The target is the transcriptional regulatory protein TdiR.

Target sequence: MRPIAIIDDDIAVRDALTLLFETRGWPAITFESAENFLQEAEAVDFSCLVIDVRMTGMSGLELFTRIKQTEYLPPVIFLTGHGDVAMAVAAVKEGAADFLEKPCDNRVLVGKIQTYLDQDQAQRGEWEARQSLSDQLDNLTPREREVLRELLAGKLNKQIADTLTISIKTVEVHRARIYTKLRVRSAVELAALLKDVPLTAISGKN

Starting binder: SREMSLEELKRRFNTVLEQFKGGDLHLLARLMEKVFKEQKDNPAIKEAIRAILARAKREVGDNPQFAKVREVAERLLAQ

This is the structural model for those sequences.
Amino acid sequence: MRPIAIIDDDIAVRDALTLLFETRGWPAITFESAENFLQEAEAVDFSCLVIDVRMTGMSGLELFTRIKQTEYLPPVIFLTGHGDVAMAVAAVKEGAADFLEKPCDNRVLVGKIQTYLDQDQAQRGEWEARQSLSDQLDNLTPREREVLRELLAGKLNKQIADTLTISIKTVEVHRARIYTKLRVRSAVELAALLKDVPLTAISGKN
Amino acid sequence: SREMSLEELKRRFNTVLEQFKGGDLHLLARLMEKVFKEQKDNPAIKEAIRAILARAKREVGDNPQFAKVREVAERLLAQ
Repeated sequence: MRPIAIIDDDIAVRDALTLLFETRGWPAITFESAENFLQEAEAVDFSCLVIDVRMTGMSGLELFTRIKQTEYLPPVIFLTGHGDVAMAVAAVKEGAADFLEKPCDNRVLVGKIQTYLDQDQAQRGEWEARQSLSDQLDNLTPREREVLRELLAGKLNKQIADTLTISIKTVEVHRARIYTKLRVRSAVELAALLKDVPLTAISGKN
Repeated sequence: SREMSLEELKRRFNTVLEQFKGGDLHLLARLMEKVFKEQKDNPAIKEAIRAILARAKREVGDNPQFAKVREVAERLLAQ
């Protein structure tokens, strides 16, 4: 399990949250400032980020603005003091997962963390599957990409052969190699695998 | 580990009572054990434990879990 990141400039809060998460079997790594986090970590390496809104130096909200530019952002939960609720609501509208006002009930906090750990597991699985598909597509030769593009356009082997000025047998060989590299067994499976991938992303040029 | 002042030690223990409504006194007991081990040569540690025990008794002494806090505090103070 990836650890939870705790970003808070108060050592007492970091200690308390670390011990609380340990009772659940949740590993945590603490950071004493937003700057400390940016120097030593990447958001993608954590299952959830618990960020204090008000910190010395860079605020939790400024940190969120910096880290939300990542390809995959794990769930972010803000801890907010009295009077910061409007800023926390704005952060949720900007893509943070949630917030919790201090002082908080530890059962409520643990319940929210559990929900967002489950969410990270599901969303990360989808994100990783897309990266794996991208790698498989990158392993196609330029000629294999040309054949794949024609296949997804609905062309028959004879039409593909005519378009690419190659034999039908050569088309069949390229299809077999595409199927092997993409780990599919049929045109139906191929279409399902690539249903959300635009034809322009499967360029012979790329 | 660095020797913490009495006020720093008190603050670490007090945060558990202040940050979590309804108090997780089991968590407080665990924190007392952890910090005592880290600070066992610090002359202020026992005074900080006496202080948090007294505060917890005043604020949450009726909580059934307070007995656990008292038991742990008394064991650490006897060392």

All structures and binding outcomes described here are computed predictions, and none has been tested by experiment.

## Mutant 1: G23E

On a first look, G23E seems to help predicted binding greatly. The binder's G23, in the loop after helix 1, has no lasting contact with the target, and the glutamate only grazes target R107. The whole binder shifts, however: its R12 now meets target I11, and its V16 settles against target A16 and L19. In exchange, binder Q19 loses a backbone hydrogen bond to target C104, and binder F20 leaves target L17 and C104.

The glutamate's faint contact hardly explains so large a gain, which may owe more to the new pose. This mutant becomes the running best.

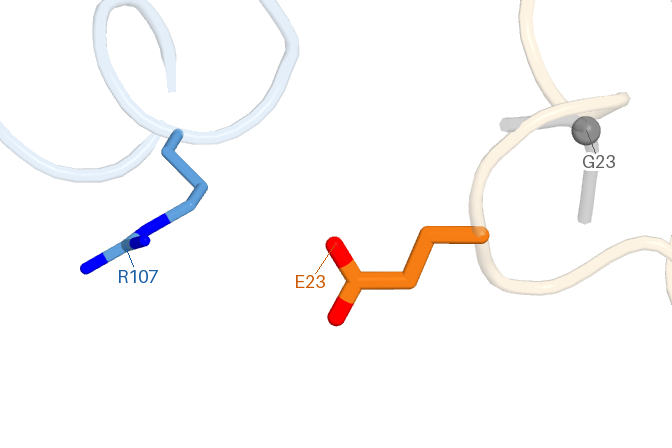
G23E beside target R107, with the old binder laid onto the new pose, the old residue in gray, the new side chain in orange and the target residue in blue. Only one of the repeated predictions is pictured each time, with dashes for its possible hydrogen bonds; the text goes by what most predictions agree on, which may be fewer bonds.

## Mutant 2: K40R

When K40R is introduced into the running best, predicted binding holds steady. One positive side chain replaces another in a binder loop, and neither keeps contact with the target. The swap is not carried forward.

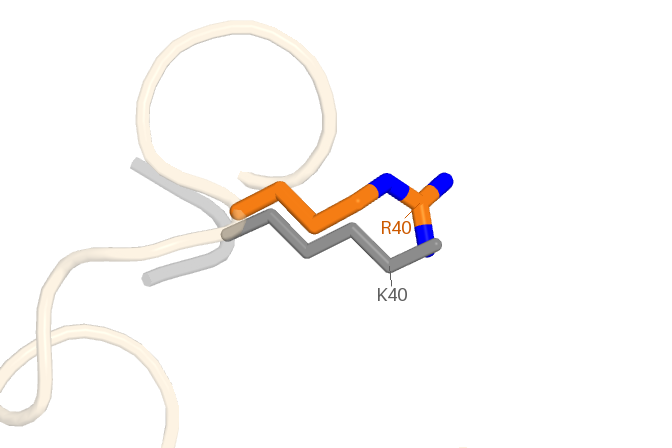
K40R, with no target residue near enough to be drawn.

## Mutant 3: F20Y

Modeling suggests that, with F20Y, the binder loses affinity for the target. F20, in helix 1, rests against target A16, L20 and N106. Tyrosine keeps these neighbors and adds a hydrogen bond to the backbone of target A16. Elsewhere, binder M4 gains contact with target I11, but binder Q19 loses its packing and backbone hydrogen bond with target N106.

The new bond may not repay the cost of taking a hydroxyl out of water and disturbing the adjacent residue. F20 stays.

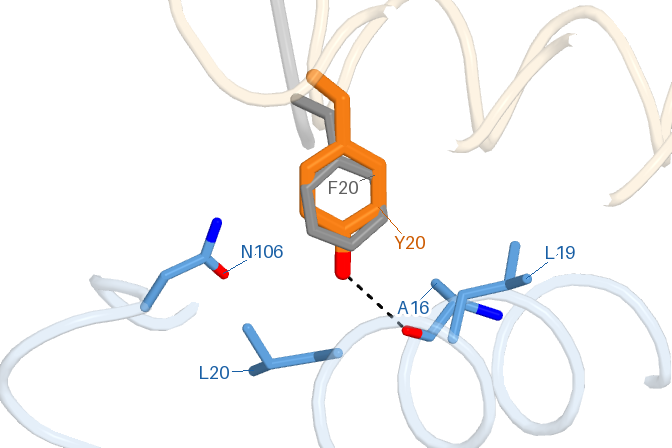
F20Y among target A16, L19, L20 and N106.

## Mutant 4: V16I/R30Y

Introducing V16I/R30Y is expected to lower binding sharply. In helix 1, V16 touches target A16 and L19, whereas the larger isoleucine touches target D15 and A16. In helix 2, R30 forms a salt bridge with target E22, which tyrosine gives up to lie against target L19.

Losing the charge pair could be costly, as could placing a nonpolar group beside an aspartate, but the two effects cannot be separated. Neither swap is kept.

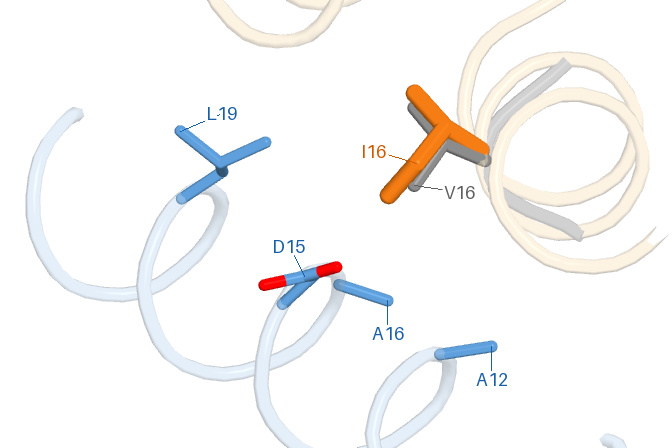
V16I with target A12, D15, A16 and L19.

## Mutant 5: L27Y

At a glance, L27Y seems to hurt predicted binding severely. L27, in helix 2, sits against target L19 and T23, and tyrosine has the same partners, while binder Q19 stops packing against target N106. This modest change in contacts does not account for the size of the loss. One possibility is that a long, rigid ring with a polar tip fits poorly where leucine lies comfortably. L27 is retained.

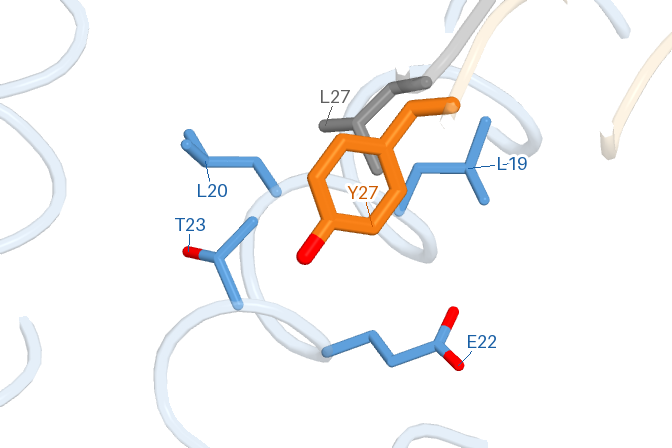
L27Y facing target L19, L20, E22 and T23.

## Mutant 6: Q19W/K37A

When Q19W/K37A enters the running best, predicted binding improves. Q19, in helix 1, makes hydrogen bonds to target N106 and the backbone of target C104. Tryptophan preserves the bond from its own backbone to N106 and trades the others for nonpolar contact with target A16 and L17. Binder R12 also closes on target A12 and binder E23 on target R107, while binder V16 leaves target L19.

Position 37, in helix 2, makes no persistent contact as lysine or alanine. Burial of the tryptophan ring is therefore a plausible explanation, although neither swap is tested alone. Both pass into the new running best.

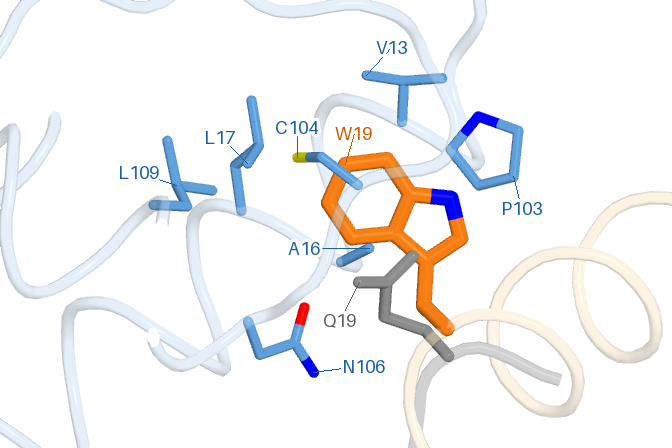
Q19W among target V13, A16, L17, P103, C104, N106 and L109.

## Mutant 7: M4I/E23Q

Modeling suggests that the binder retains its affinity with M4I/E23Q. M4, in a loop near the binder's N terminus, only brushes target I11, and isoleucine has no regular partner. E23 by now lies against target R107 and forms a salt bridge with it. Glutamine stays against R107 and makes hydrogen bonds with target D105, N106 and R107.

Meanwhile, binder L27 gains contact with target L20, and binder R12 loses its salt bridge to target D15. The gains and losses appear to balance, and the running best is unchanged.

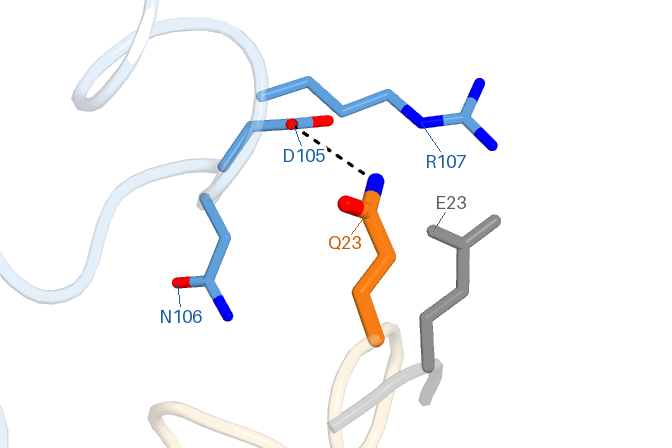
E23Q beside target D105, N106 and R107.

## Mutant 8: R12V

Introducing R12V is predicted to lower binding drastically. From helix 1, R12 lays its long side chain along target I11 and A12 and pairs its charge with target D15. With valine, the binder can no longer be placed reliably on the target, so there are no new contacts to read. A short, branched side chain probably lacks both the reach and the polar end that this site favors. The swap is dropped.

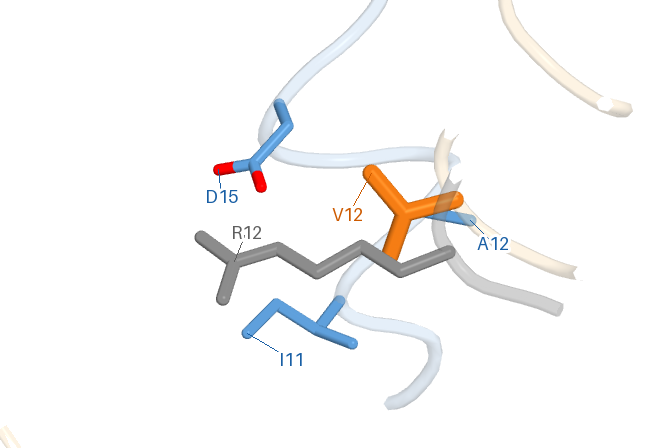
R12V with target I11, A12 and D15.

## Mutant 9: W19H/L27I

On a quick assessment, W19H/L27I seems to hurt predicted binding badly. Histidine at binder position 19 keeps target A16 and the backbone hydrogen bond to target N106, and it leans on N106, but it no longer reaches target L17. Isoleucine at binder position 27 touches target L19 and T23, as leucine does. Binder E23 loses its close fit against target R107.

The smaller, more polar ring may bury less nonpolar surface, and isoleucine's branching may suit the helix less well. Either could be responsible, and neither is kept.

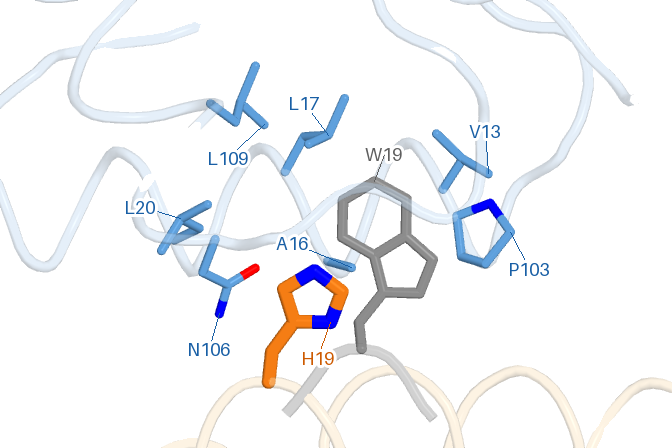
W19H among target V13, A16, L17, L20, P103, N106 and L109.

## Mutant 10: R12M/E23R

When R12M/E23R is made in the running best, predicted binding declines steeply. No dependable bound arrangement emerges. Methionine cannot reproduce the salt bridge from binder R12 to target D15, and arginine at binder position 23 would bring a like charge toward target R107. The first change echoes the loss of polarity in R12V, but repulsion from the second could also contribute. Both are set aside.

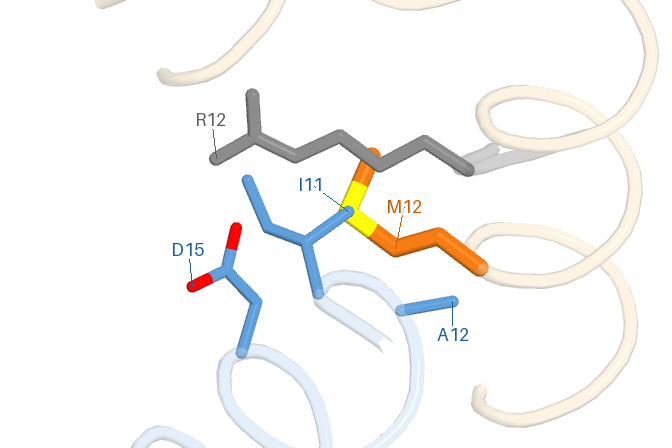
R12M near target I11, A12 and D15.

## Mutant 11: R11T

Modeling indicates that affinity is retained with R11T. R11, in helix 1, forms a salt bridge with target D10, while threonine makes no lasting contact. Binder V16 picks up contact with target A12. The bridge appears dispensable, as exposed charge pairs often are because water competes for both partners. The running best keeps R11.

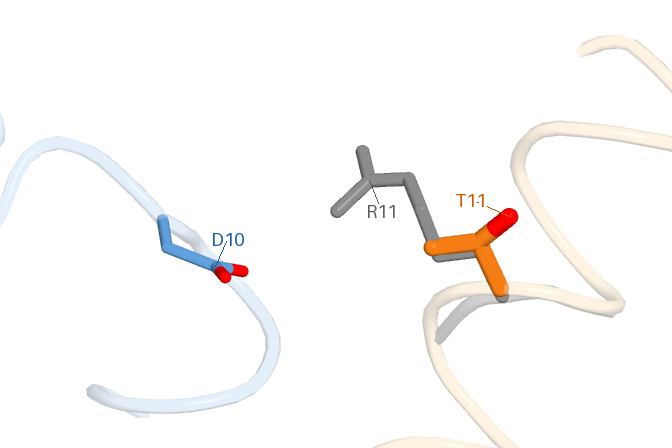
R11T beside target D10.

## Mutant 12: R11M

Introducing R11M is expected to leave binding intact. Methionine also gives up the bridge to target D10 without finding another partner, and this time no contact is gained elsewhere. That strengthens the inference that the bridge contributes little. The swap is not adopted.

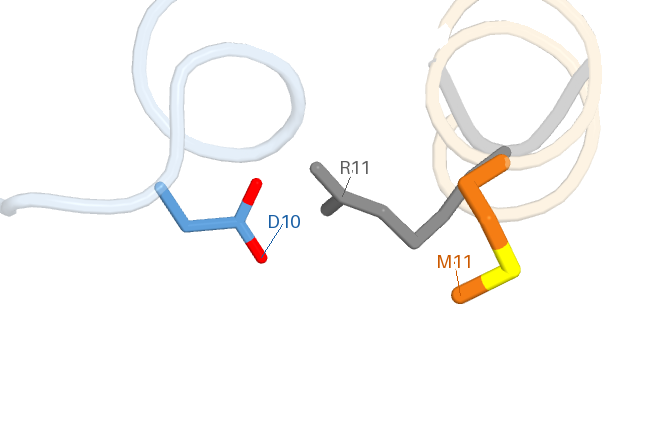
R11M beside target D10.

## Mutant 13: R12Y

On first inspection, R12Y seems to help predicted binding. Like arginine, tyrosine covers target I11 and A12. It also lies against target D15, with a hydrogen bond in place of the salt bridge. Binder W19 now reaches target L79, while contacts lapse between binder R11 and target D10, binder V16 and target A16, and binder F20 and target L20.

A positive charge is evidently not required at position 12. Arginine and tyrosine both offer a broad surface ending in a hydrogen-bond donor, a combination that valine and methionine lack, and the rigid ring may present it better. R12Y joins the running best.

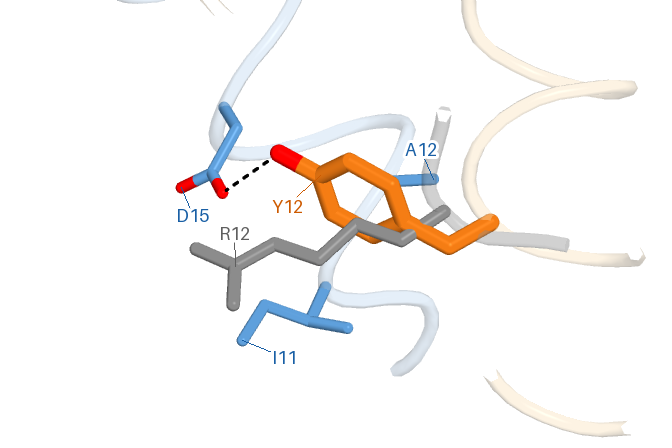
R12Y with target I11, A12 and D15.

## Mutant 14: M32L/A67Q

When M32L/A67Q is added to the running best, computed binding stays level. Position 32 lies in binder helix 2 and position 67 in helix 4, and neither engages the target before or after the swaps. The pair appears to be tolerated but is not carried forward.

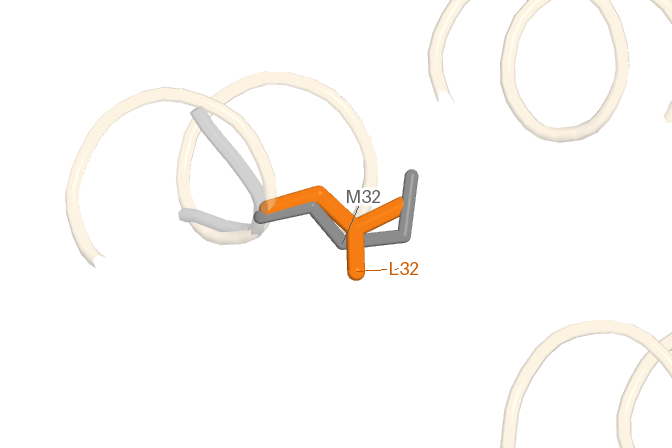
M32L, with no target residue close enough to show.

## Mutant 15: W19V/L31Y

Modeling suggests that W19V/L31Y costs the binder much of its affinity. In the running best, W19 nestles among target V13, A16, L17, L79, K102 and C104, and L31, in helix 2, lies against target D15 and L19. The mutant has no trustworthy placement on the target.

Valine would probably leave much of the tryptophan's pocket empty, and tyrosine might crowd the target helix. Their shares in the loss are unknown, and both swaps are discarded.

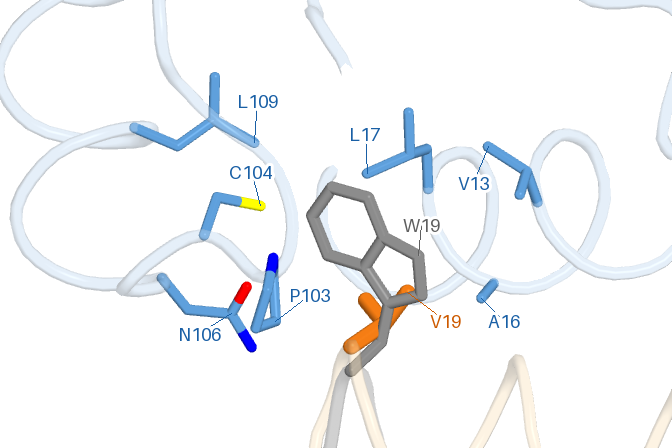
W19V among target V13, A16, L17, P103, C104, N106 and L109.

## Mutant 16: L31I

At first sight, L31I seems neutral for predicted binding. Isoleucine preserves leucine's contacts with target D15 and L19, and binder V16 gains contact with target A12. Position 31 apparently accepts different branching when size and nonpolar character are conserved. L31 remains in the running best.

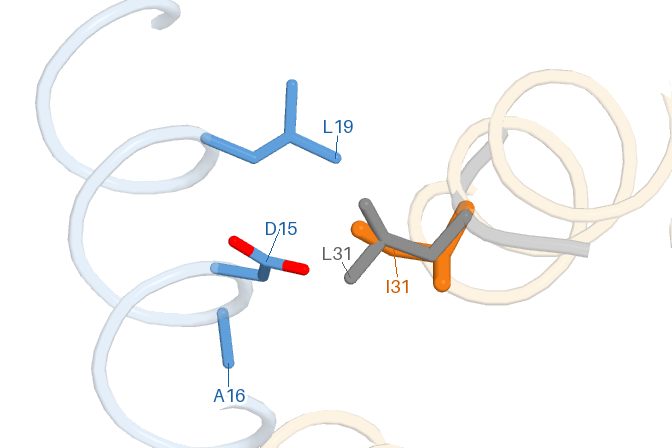
L31I facing target D15, A16 and L19.

## Mutant 17: E23G

When E23G is introduced into the running best, predicted binding holds steady. Restoring the starting glycine to the binder loop removes both the packing and the salt bridge with target R107, yet the large gain seen with G23E is not reversed.

One reading is that Y12 and W19 now hold the pose well enough without help from the loop. The value of a swap can thus depend on the rest of the interface. The running best keeps E23.

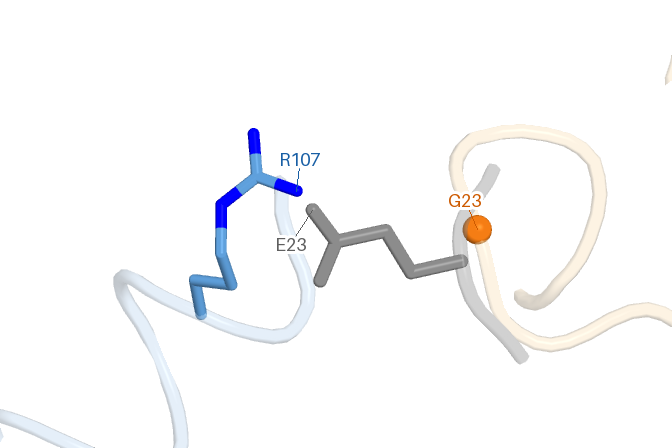
E23G beside target R107.

## Mutant 18: E18D

Modeling suggests that the binder keeps its affinity with E18D. Glutamate at this helix 1 position only skims target P103, and the shorter aspartate does the same. With the charge preserved and the contact marginal, there seems little to gain or lose. E18 stays.

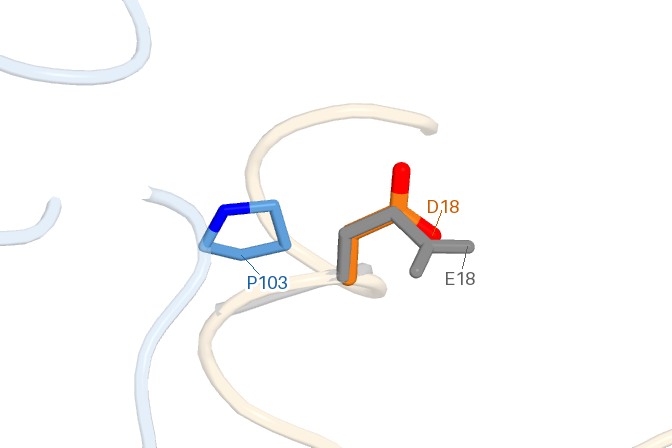
E18D near target P103.

## The final design

The best design overall is mutant 13, which carries R12Y/Q19W/G23E/K37A. It is predicted to bind far better than the starting design, and its interface is modeled with confidence.

Final binder: SREMSLEELKRYFNTVLEWFKGEDLHLLARLMEKVFAEQKDNPAIKEAIRAILARAKREVGDNPQFAKVREVAERLLAQ

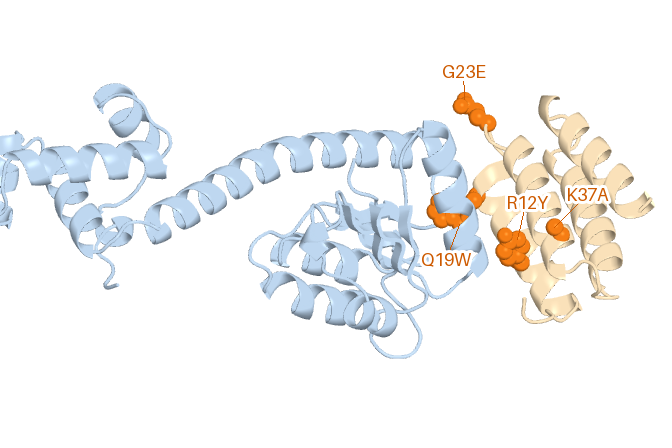
The whole final complex, with the target in pale blue, the binder in pale orange and the side chains that differ from the start as orange spheres.

## What the target favors

The predictions favor two large anchors on binder helix 1. Position 12 does best with tyrosine, which covers target I11 and A12 while hydrogen bonding to target D15. At position 19, the best designs have tryptophan in the largely nonpolar pocket around target V13, A16, L17 and L79, with a backbone hydrogen bond to target N106. Alongside them, binder T15 meets target A12, and binder F20, preferred over tyrosine, meets target A16.

On helix 2, the predictions favor medium-sized aliphatic side chains against target L19: leucine at 27, and leucine or isoleucine at 31. Polar contacts border this patch, joining binder R30 to target E22, binder K34 to target D15 and binder D24 to target N106, although none is tested alone. The salt bridge from binder position 11 appears optional, as does that from position 23 once both anchors are present.

The clearest things to avoid are a short nonpolar residue at binder position 12 and tyrosine at 20 or 27. Paired swaps also give reason for caution over a smaller residue at 19, methionine at 12, isoleucine at 16 or 27, arginine at 23 and tyrosine at 30 or 31, though their separate effects on predicted binding are unresolved.